# Shaping a nanobody against a Vibrio DUF2780 protein

The starting design is a 121-residue nanobody (VHH), modelled against a mostly helical DUF2780 domain-containing protein from Vibrio. All structures and outcomes here come from computation, and none has been measured in an experiment.

Target sequence: MSPQQATTGAGALLSFAQTQLSSRQKSELNSLIPGLSTLTGSGLLSSVENMESVKNAFASVGLDPALISQFAPVILNYLGTQGASSGLMSSLSSLWQ

Starting nanobody: QVQLVESGGGLVQAGGSLRLSCAASGYTSSIPLMGWFRQAPGKEREGVAAMLIDTDRPLYADSVKGRFTISRDKGKNTVYLQMDSLKPEDTATYYCAALDDSFGLIGEFHWGQGTQVTVSS

Modelled complex:
Amino acid sequence: MSPQQATTGAGALLSFAQTQLSSRQKSELNSLIPGLSTLTGSGLLSSVENMESVKNAFASVGLDPALISQFAPVILNYLGTQGASSGLMSSLSSLWQ
Amino acid sequence: QVQLVESGGGLVQAGGSLRLSCAASGYTSSIPLMGWFRQAPGKEREGVAAMLIDTDRPLYADSVKGRFTISRDKGKNTVYLQMDSLKPEDTATYYCAALDDSFGLIGEFHWGQGTQVTVSS
Repeated sequence: MSPQQATTGAGALLSFAQTQLSSRQKSELNSLIPGLSTLTGSGLLSSVENMESVKNAFASVGLDPALISQFAPVILNYLGTQGASSGLMSSLSSLWQ
Repeated sequence: QVQLVESGGGLVQAGGSLRLSCAASGYTSSIPLMGWFRQAPGKEREGVAAMLIDTDRPLYADSVKGRFTISRDKGKNTVYLQMDSLKPEDTATYYCAALDDSFGLIGEFHWGQGTQVTVSS
């Protein structure tokens, strides 16, 4: 997996999460990932409001949609190292199952 | 230290064209995404176009699709923005942007100094 594919795949999953999380959880998520709000708020990524849109975003950048399950653990591990609350971690885990 | 150097801005009449360029240097991690954002007075900075460097896949804001074309010079971290059919609404400061992968996922954005594009009617 190239760095560009990893960045875009994580961007798609995190963009989907931002459409589903509470305002407080969105704020926490954005504070934990430095470039996230700029990337997802840029208007360059397709709106990602469901898992089908996540799959489409993966395909559009050359990622196999089956790889979605591999991104969730990596993102959750990163967020854990940054001190993410258990509520945020649980919400994200549920969203990406 | 990442450095981004833009050039190519200027004053042009509506319907005209400009070409921006941006060279990146001084980074210690890969740069998975490079492109342009713009900011008009009183507005938030918005994305215009970006390139996924590994796959050469372009991304465009809807407002510029069909009019702007992003490209890059292979073998260099240099991207170009060809801006055609320019409208007064395109008037803004255009910032080169690069997203690094310092954490292996989504790192930090780095910004150039900005170049002014002014489109007169």

Residues are numbered sequentially along each chain, not by an antibody scheme.

The binder's CDR3 loop lies along a largely nonpolar stretch of the target. Binder L105 rests on target V74 and I75, I106 nestles among target A10, I33, G35, L36 and L39, and F109 covers target G35, T38 and L39. In the binder's framework, F37 and W111 meet target T38, and G47 forms a backbone hydrogen bond with target S42. CDR1 and CDR2 reach the target's N-terminal end and its S60 and V61.

Each round edits the incumbent, the best design so far, and is judged against it.

## Round 1

Q: What happens with P to S at position 32 and D to S at position 101?

A: The pair comes out ahead in the prediction. In CDR1, P32 lay against target Q4 and T7, and serine keeps only Q4. In CDR3, position 101 grazes target T7 with either residue. Binder L105 gains target I33 but loses a backbone hydrogen bond to T7. The contacts do not explain the gain, though a freer backbone or the removal of a charge might help. Both edits carry forward.

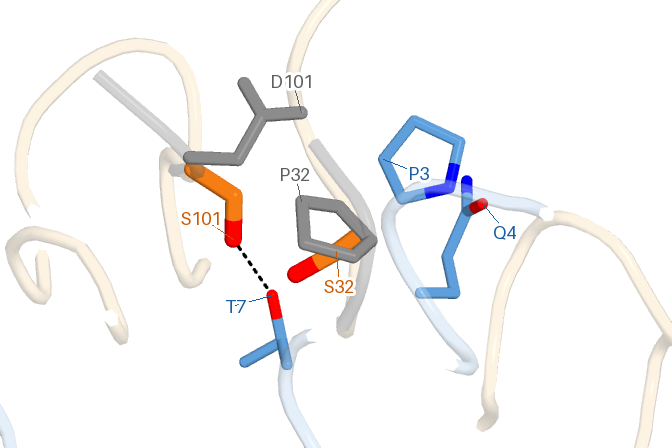
P to S at 32 and D to S at 101 beside target P3, Q4 and T7, with old side chains gray, new ones orange and target residues blue. Only one of the repeated predictions is pictured each time, with dashes for its possible hydrogen bonds; the text counts only contacts that most of the models share.

## Round 2

Q: How about D to N at position 54, L to F at position 59 and L to I at position 105?

A: This set falls far behind in the prediction, with no reliable placement on the target. In the incumbent, D54 hydrogen-bonds to target S2, L59 brushes target L44 and L45, and L105 sits against target I33, I75 and Y78. Charge, bulk and branching change together, so no single edit can be blamed.

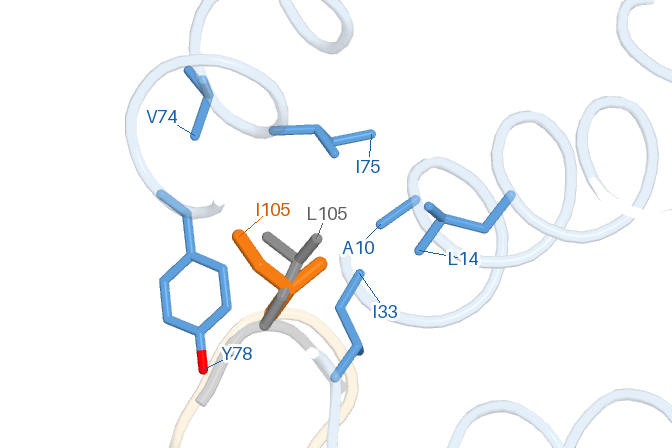
L to I at 105, with target A10, L14, I33, V74, I75 and Y78.

## Round 3

Q: What follows from S to H at position 32, R to F at position 57, L to A at position 105 and I to S at position 106?

A: The prediction puts it far behind, and its binding position is uncertain. Alanine and serine strip much of the nonpolar bulk that met target I33, L36, L39, I75 and Y78, a plausible cause. However, F57 also cannot make the arginine's hydrogen bond to the target S60 backbone, and H32 adds a ring where serine met target Q4.

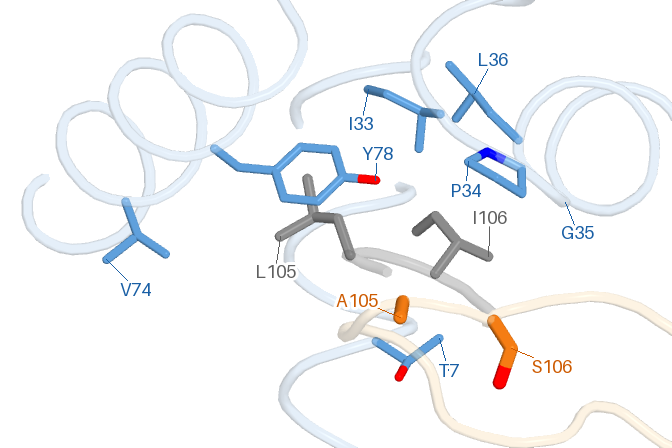
I to S at 106 and L to A at 105, laid onto the earlier design's pose near target T7, I33, P34, G35, L36, V74 and Y78.

## Round 4

Q: Where do S to R at position 32 and L to F at position 59 leave the design?

A: Far behind the incumbent in the prediction. R32 trades target Q4 for contact with P3 and a hydrogen bond to T7, while F59 only skims target L44. Meanwhile binder L52, D54 and R57 lose their packing against target V61, S2 and S60, respectively. The added bulk may displace CDR2, costing more than the new hydrogen bond returns.

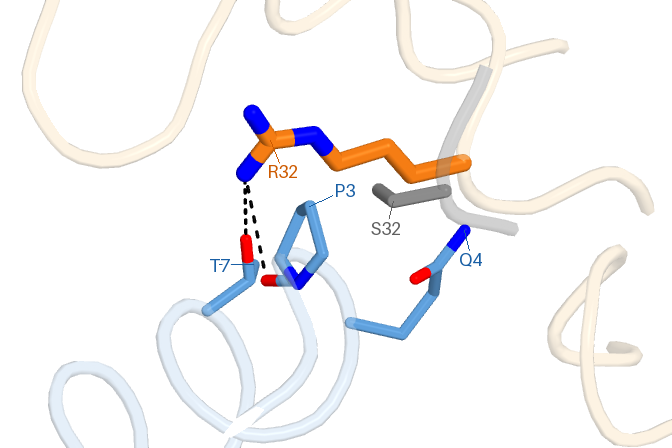
S to R at 32, with target P3, Q4 and T7.

## Round 5

Q: What comes of I to H at position 53, R to L at position 57 and F to L at position 109?

A: The variant comes out far behind in the prediction and cannot be placed with confidence. I53 had only grazed target Q4, but R57 engaged target S60 and V61, and F109 spread across target G35, T38 and L39. Losing that broad ring may matter, though its effect is not isolated.

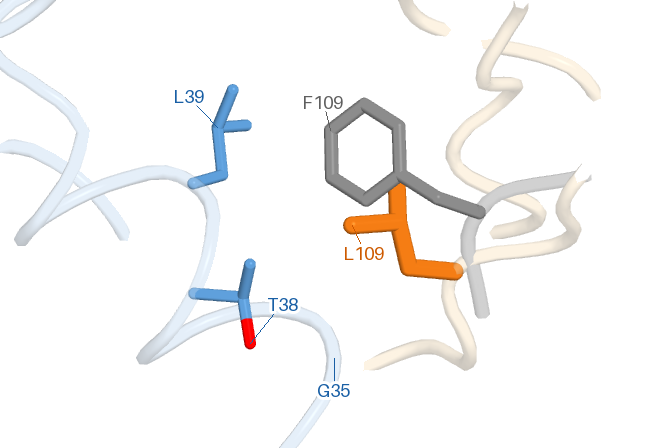
F to L at 109, with target G35, T38 and L39.

## Round 6

Q: How do L to I at position 99 and S to T at position 101 fare?

A: They come out behind in the prediction. Both positions still just reach target T7, and I99 also brushes target L39. Binder G107 loses its backbone hydrogen bond with target G35, and R57 its packing against target S60. Both new side chains branch next to the backbone, which may nudge CDR3 out of shape.

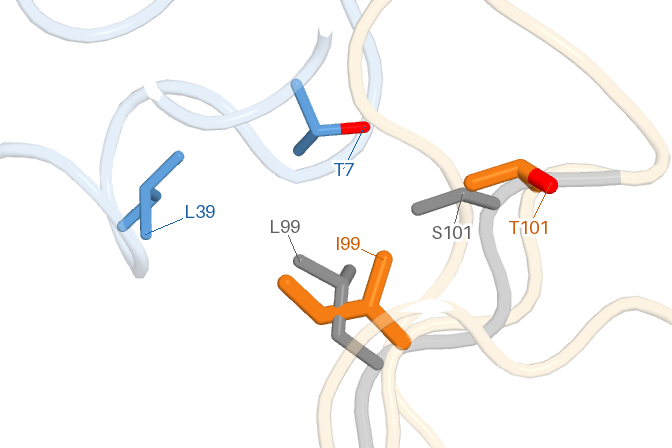
L to I at 99 and S to T at 101, with target T7 and L39.

## Round 7

Q: What about S to Y at position 32, L to I at position 105 and I to F at position 106?

A: In the prediction this trio trails by a wide margin, without a dependable pose. I106 fitted among target T7, I33, G35, L36 and L39, where a rigid ring may be too large. Tyrosine could likewise crowd target Q4, and the share of I105, beside target I75 and Y78, is unknown.

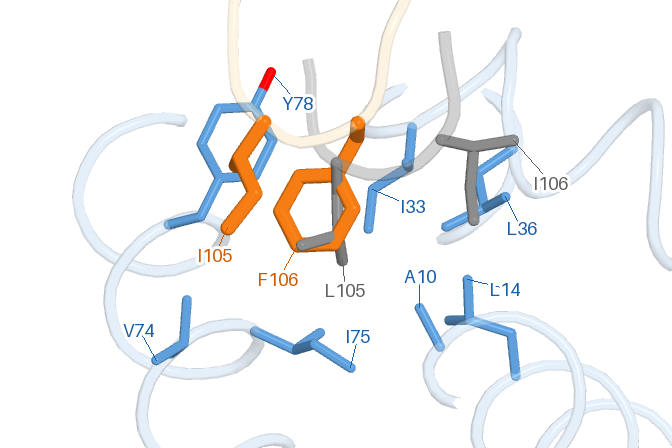
I to F at 106 and L to I at 105, with target A10, L14, I33, L36, V74, I75 and Y78.

## Round 8

Q: What results from I to L at position 31 and L to G at position 52?

A: The prediction places this pair ahead. Position 31 loses its faint touch on target Q4. Position 52 gives up target V61, but its backbone now hydrogen-bonds to Q4. Binder L33 and T55 also engage Q4, while S32 shifts to target P3 and D54 loses its packing. Removing the leucine may let the loops resettle around Q4, whose amide can both donate and accept hydrogen bonds. Both edits enter the incumbent.

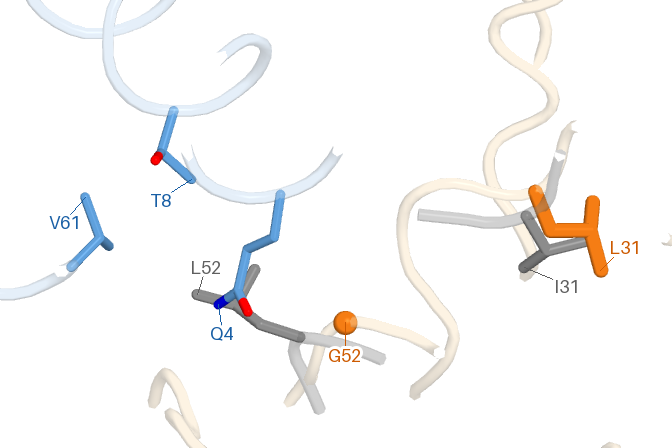
L to G at 52 and I to L at 31, with target Q4, T8 and V61.

## Round 9

Q: What is the effect of S to D at position 29, G to E at position 52 and L to I at position 105?

A: The design comes out about level in the prediction. Position 29 has no lasting target contact either way. E52 lies against target Q4 and hydrogen-bonds to it, replacing the glycine's backbone bond. I105 keeps target I75 and Y78 but lets go of I33. Gains and losses appear to cancel, and the incumbent stays.

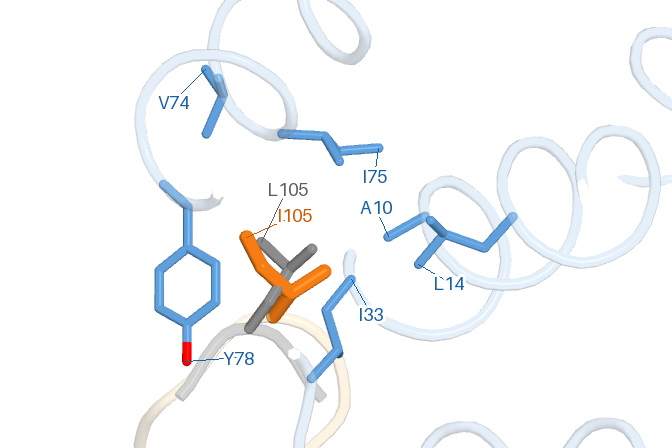
L to I at 105 near target A10, L14, I33, V74, I75 and Y78.

## Round 10

Q: How does the design respond to G to Q at position 52 and I to L at position 106?

A: It drops far behind in the prediction. Q52 loses the backbone bond to target Q4 and only skims T8 and V61. L106 keeps target I33 and L36 and reaches A10 and L14, but leaves G35 and L39. This hollow may be sensitive to shape as well as greasiness, although the edit at 52 could also be responsible.

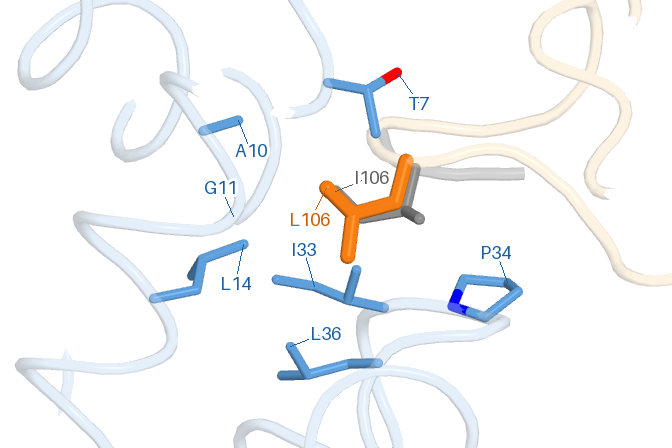
I to L at 106, with target T7, A10, G11, L14, I33, P34 and L36.

## Round 11

Q: What do G to E at position 52 and L to I at position 105 do by themselves?

A: Predicted standing is essentially unchanged, so neither is kept. E52 again bonds to target Q4, and I105 again holds target I75 and Y78 without I33. Binder S32 and D54 regain Q4 as L33 and T55 release it. The similarity to round 9 suggests that D29 made little difference there.

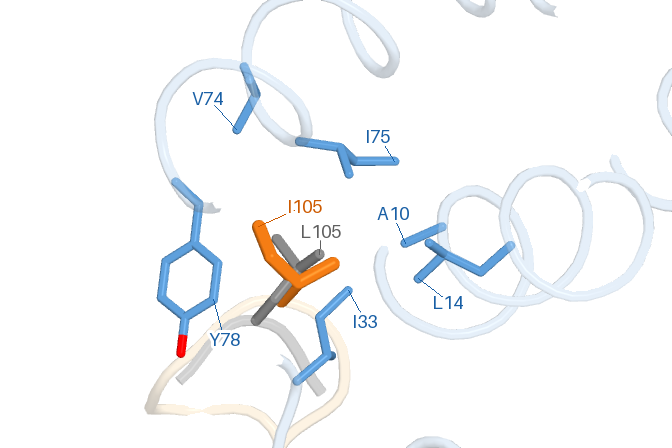
L to I at 105 beside target A10, L14, I33, V74, I75 and Y78.

## Round 12

Q: What happens with L to Q at position 99 and F to Y at position 109?

A: The pair lands far behind in the prediction, with no trustworthy pose. L99 only grazed target T7, while F109 covered target G35, T38 and L39. Both edits add polar groups near a largely nonpolar contact, where they may shed water without finding a partner.

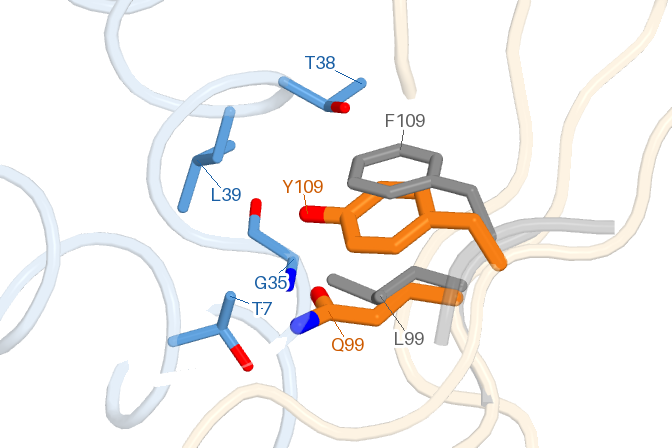
F to Y at 109 and L to Q at 99, laid onto the earlier design's pose near target T7, G35, T38 and L39.

## Round 13

Q: How do L to I at position 31 and L to I at position 105 compare with the incumbent?

A: They are roughly even with it in the prediction and are not adopted. Position 31 stays clear of the target. I105 retains target I75 and Y78 while losing I33, and binder I106 picks up target A10. Isoleucine seems tolerable at 105, which points toward the accompanying edits in rounds 2 and 7.

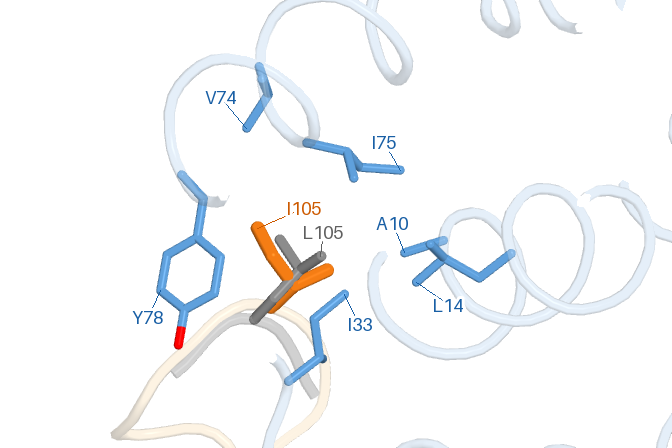
L to I at 105 among target A10, L14, I33, V74, I75 and Y78.

## Round 14

Q: What comes of G to E at position 52, D to L at position 54 and L to I at position 105?

A: This combination comes out ahead in the prediction. D54 had merely brushed target S2 and P3, whereas L54 settles against target Q4 and V61. E52 has no steady contact, I105 holds target I75 and Y78, and the backbones of binder S29 and L31 now hydrogen-bond to Q4. Round 11 differs only in lacking L54, so the leucine earns the credit in this setting, probably because it suits nonpolar V61 better than a charge does. All three edits carry forward.

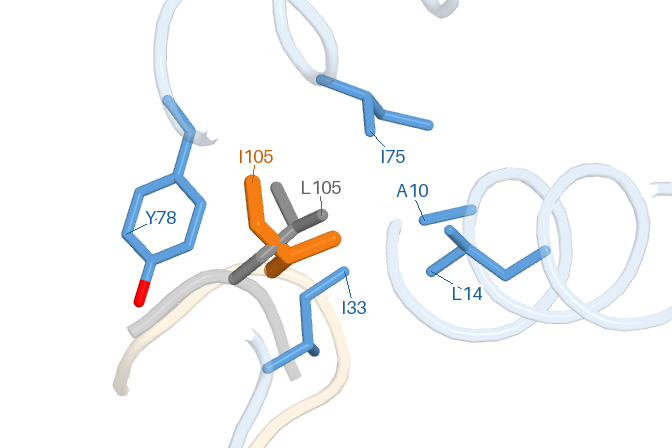
L to I at 105, with target A10, L14, I33, I75 and Y78.

## Round 15

Q: What about S to D at position 29, L to I at position 31, M to I at position 34 and R to T at position 57?

A: The prediction has this set ahead, and it becomes the incumbent. Positions 29 and 31 keep their backbone bonds to target Q4, and positions 34 and 57 have no steady target contact before or after. Binder I105 regains target I33, and I106 reaches target L14. The benefit may be an indirect improvement in CDR3 seating, with no single edit identifiable as its source.

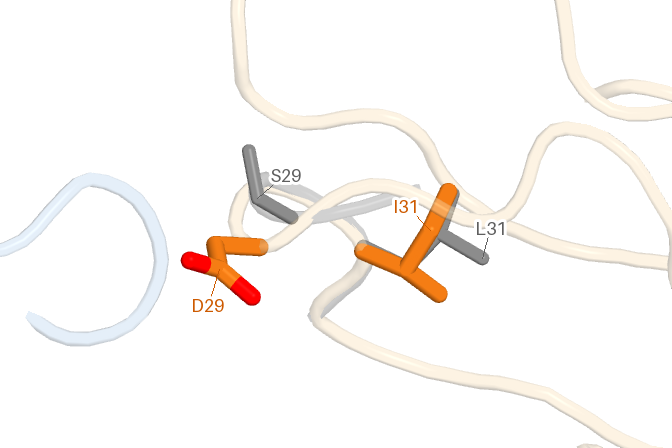
S to D at 29 and L to I at 31, with no target residue close enough to be drawn.

## Round 16

Q: What follows from D to S at position 29, S to G at position 30, S to V at position 32 and F to Y at position 103?

A: The variant comes out far behind in the prediction and is set aside. V32 extends from target Q4 to P3 and T7, but binder positions 29 and 31 lose their backbone bonds to Q4. G30 loses target P3, L54 leaves target V61, and position 103 stays off the target. A bulkier residue at 32 or a floppier glycine may unseat CDR1.

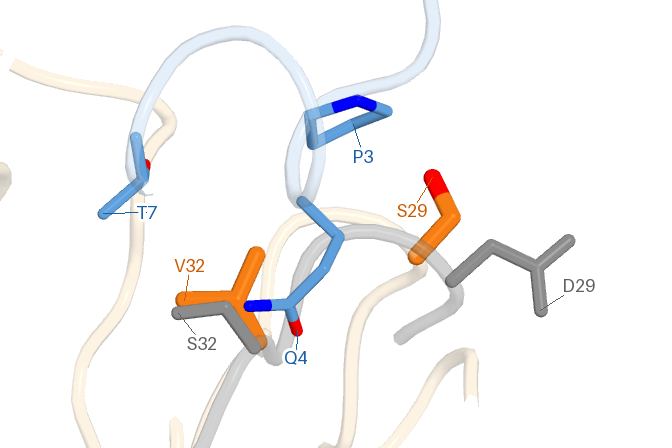
S to V at 32 and D to S at 29, with target P3, Q4 and T7.

## The best design

The round 15 design is the best overall, far ahead of the start in the prediction and with a confidently modelled interface. It differs from the start at D29, S32, I34, E52, L54, T57, S101 and I105.

Final nanobody: QVQLVESGGGLVQAGGSLRLSCAASGYTDSISLIGWFRQAPGKEREGVAAMEILTDTPLYADSVKGRFTISRDKGKNTVYLQMDSLKPEDTATYYCAALDSSFGIIGEFHWGQGTQVTVSS

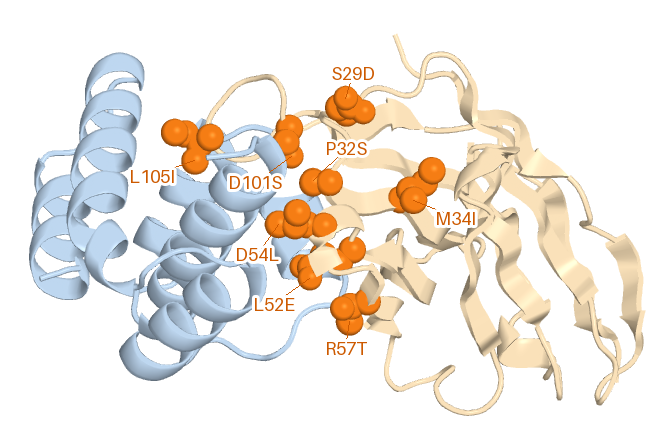
The whole final complex, with the target pale blue, the binder pale orange and side chains that differ from the start as orange spheres.

## What this target wants

The predictions favor a nonpolar CDR3 core: leucine or isoleucine at binder position 105 against target I33, I75 and Y78, isoleucine at 106 among target A10, L14, I33, G35, L36 and L39, and phenylalanine at 109 over target G35, T38 and L39. Binder L99 adds contact with target L39, while framework F37, G47 and W111, never edited, hold target T38 and S42.

At the target's N-terminal end, they favor CDR1 backbone hydrogen bonds to Q4, small serines at binder positions 32 and 101, and leucine at 54 bridging target Q4 and V61. That leucine has the most direct support of any edit.

They disfavor replacing binder L99, I106 or F109, putting anything larger than serine back at 32, and phenylalanine at 59. These edits were always tried in combination, so each is a caution rather than a rule.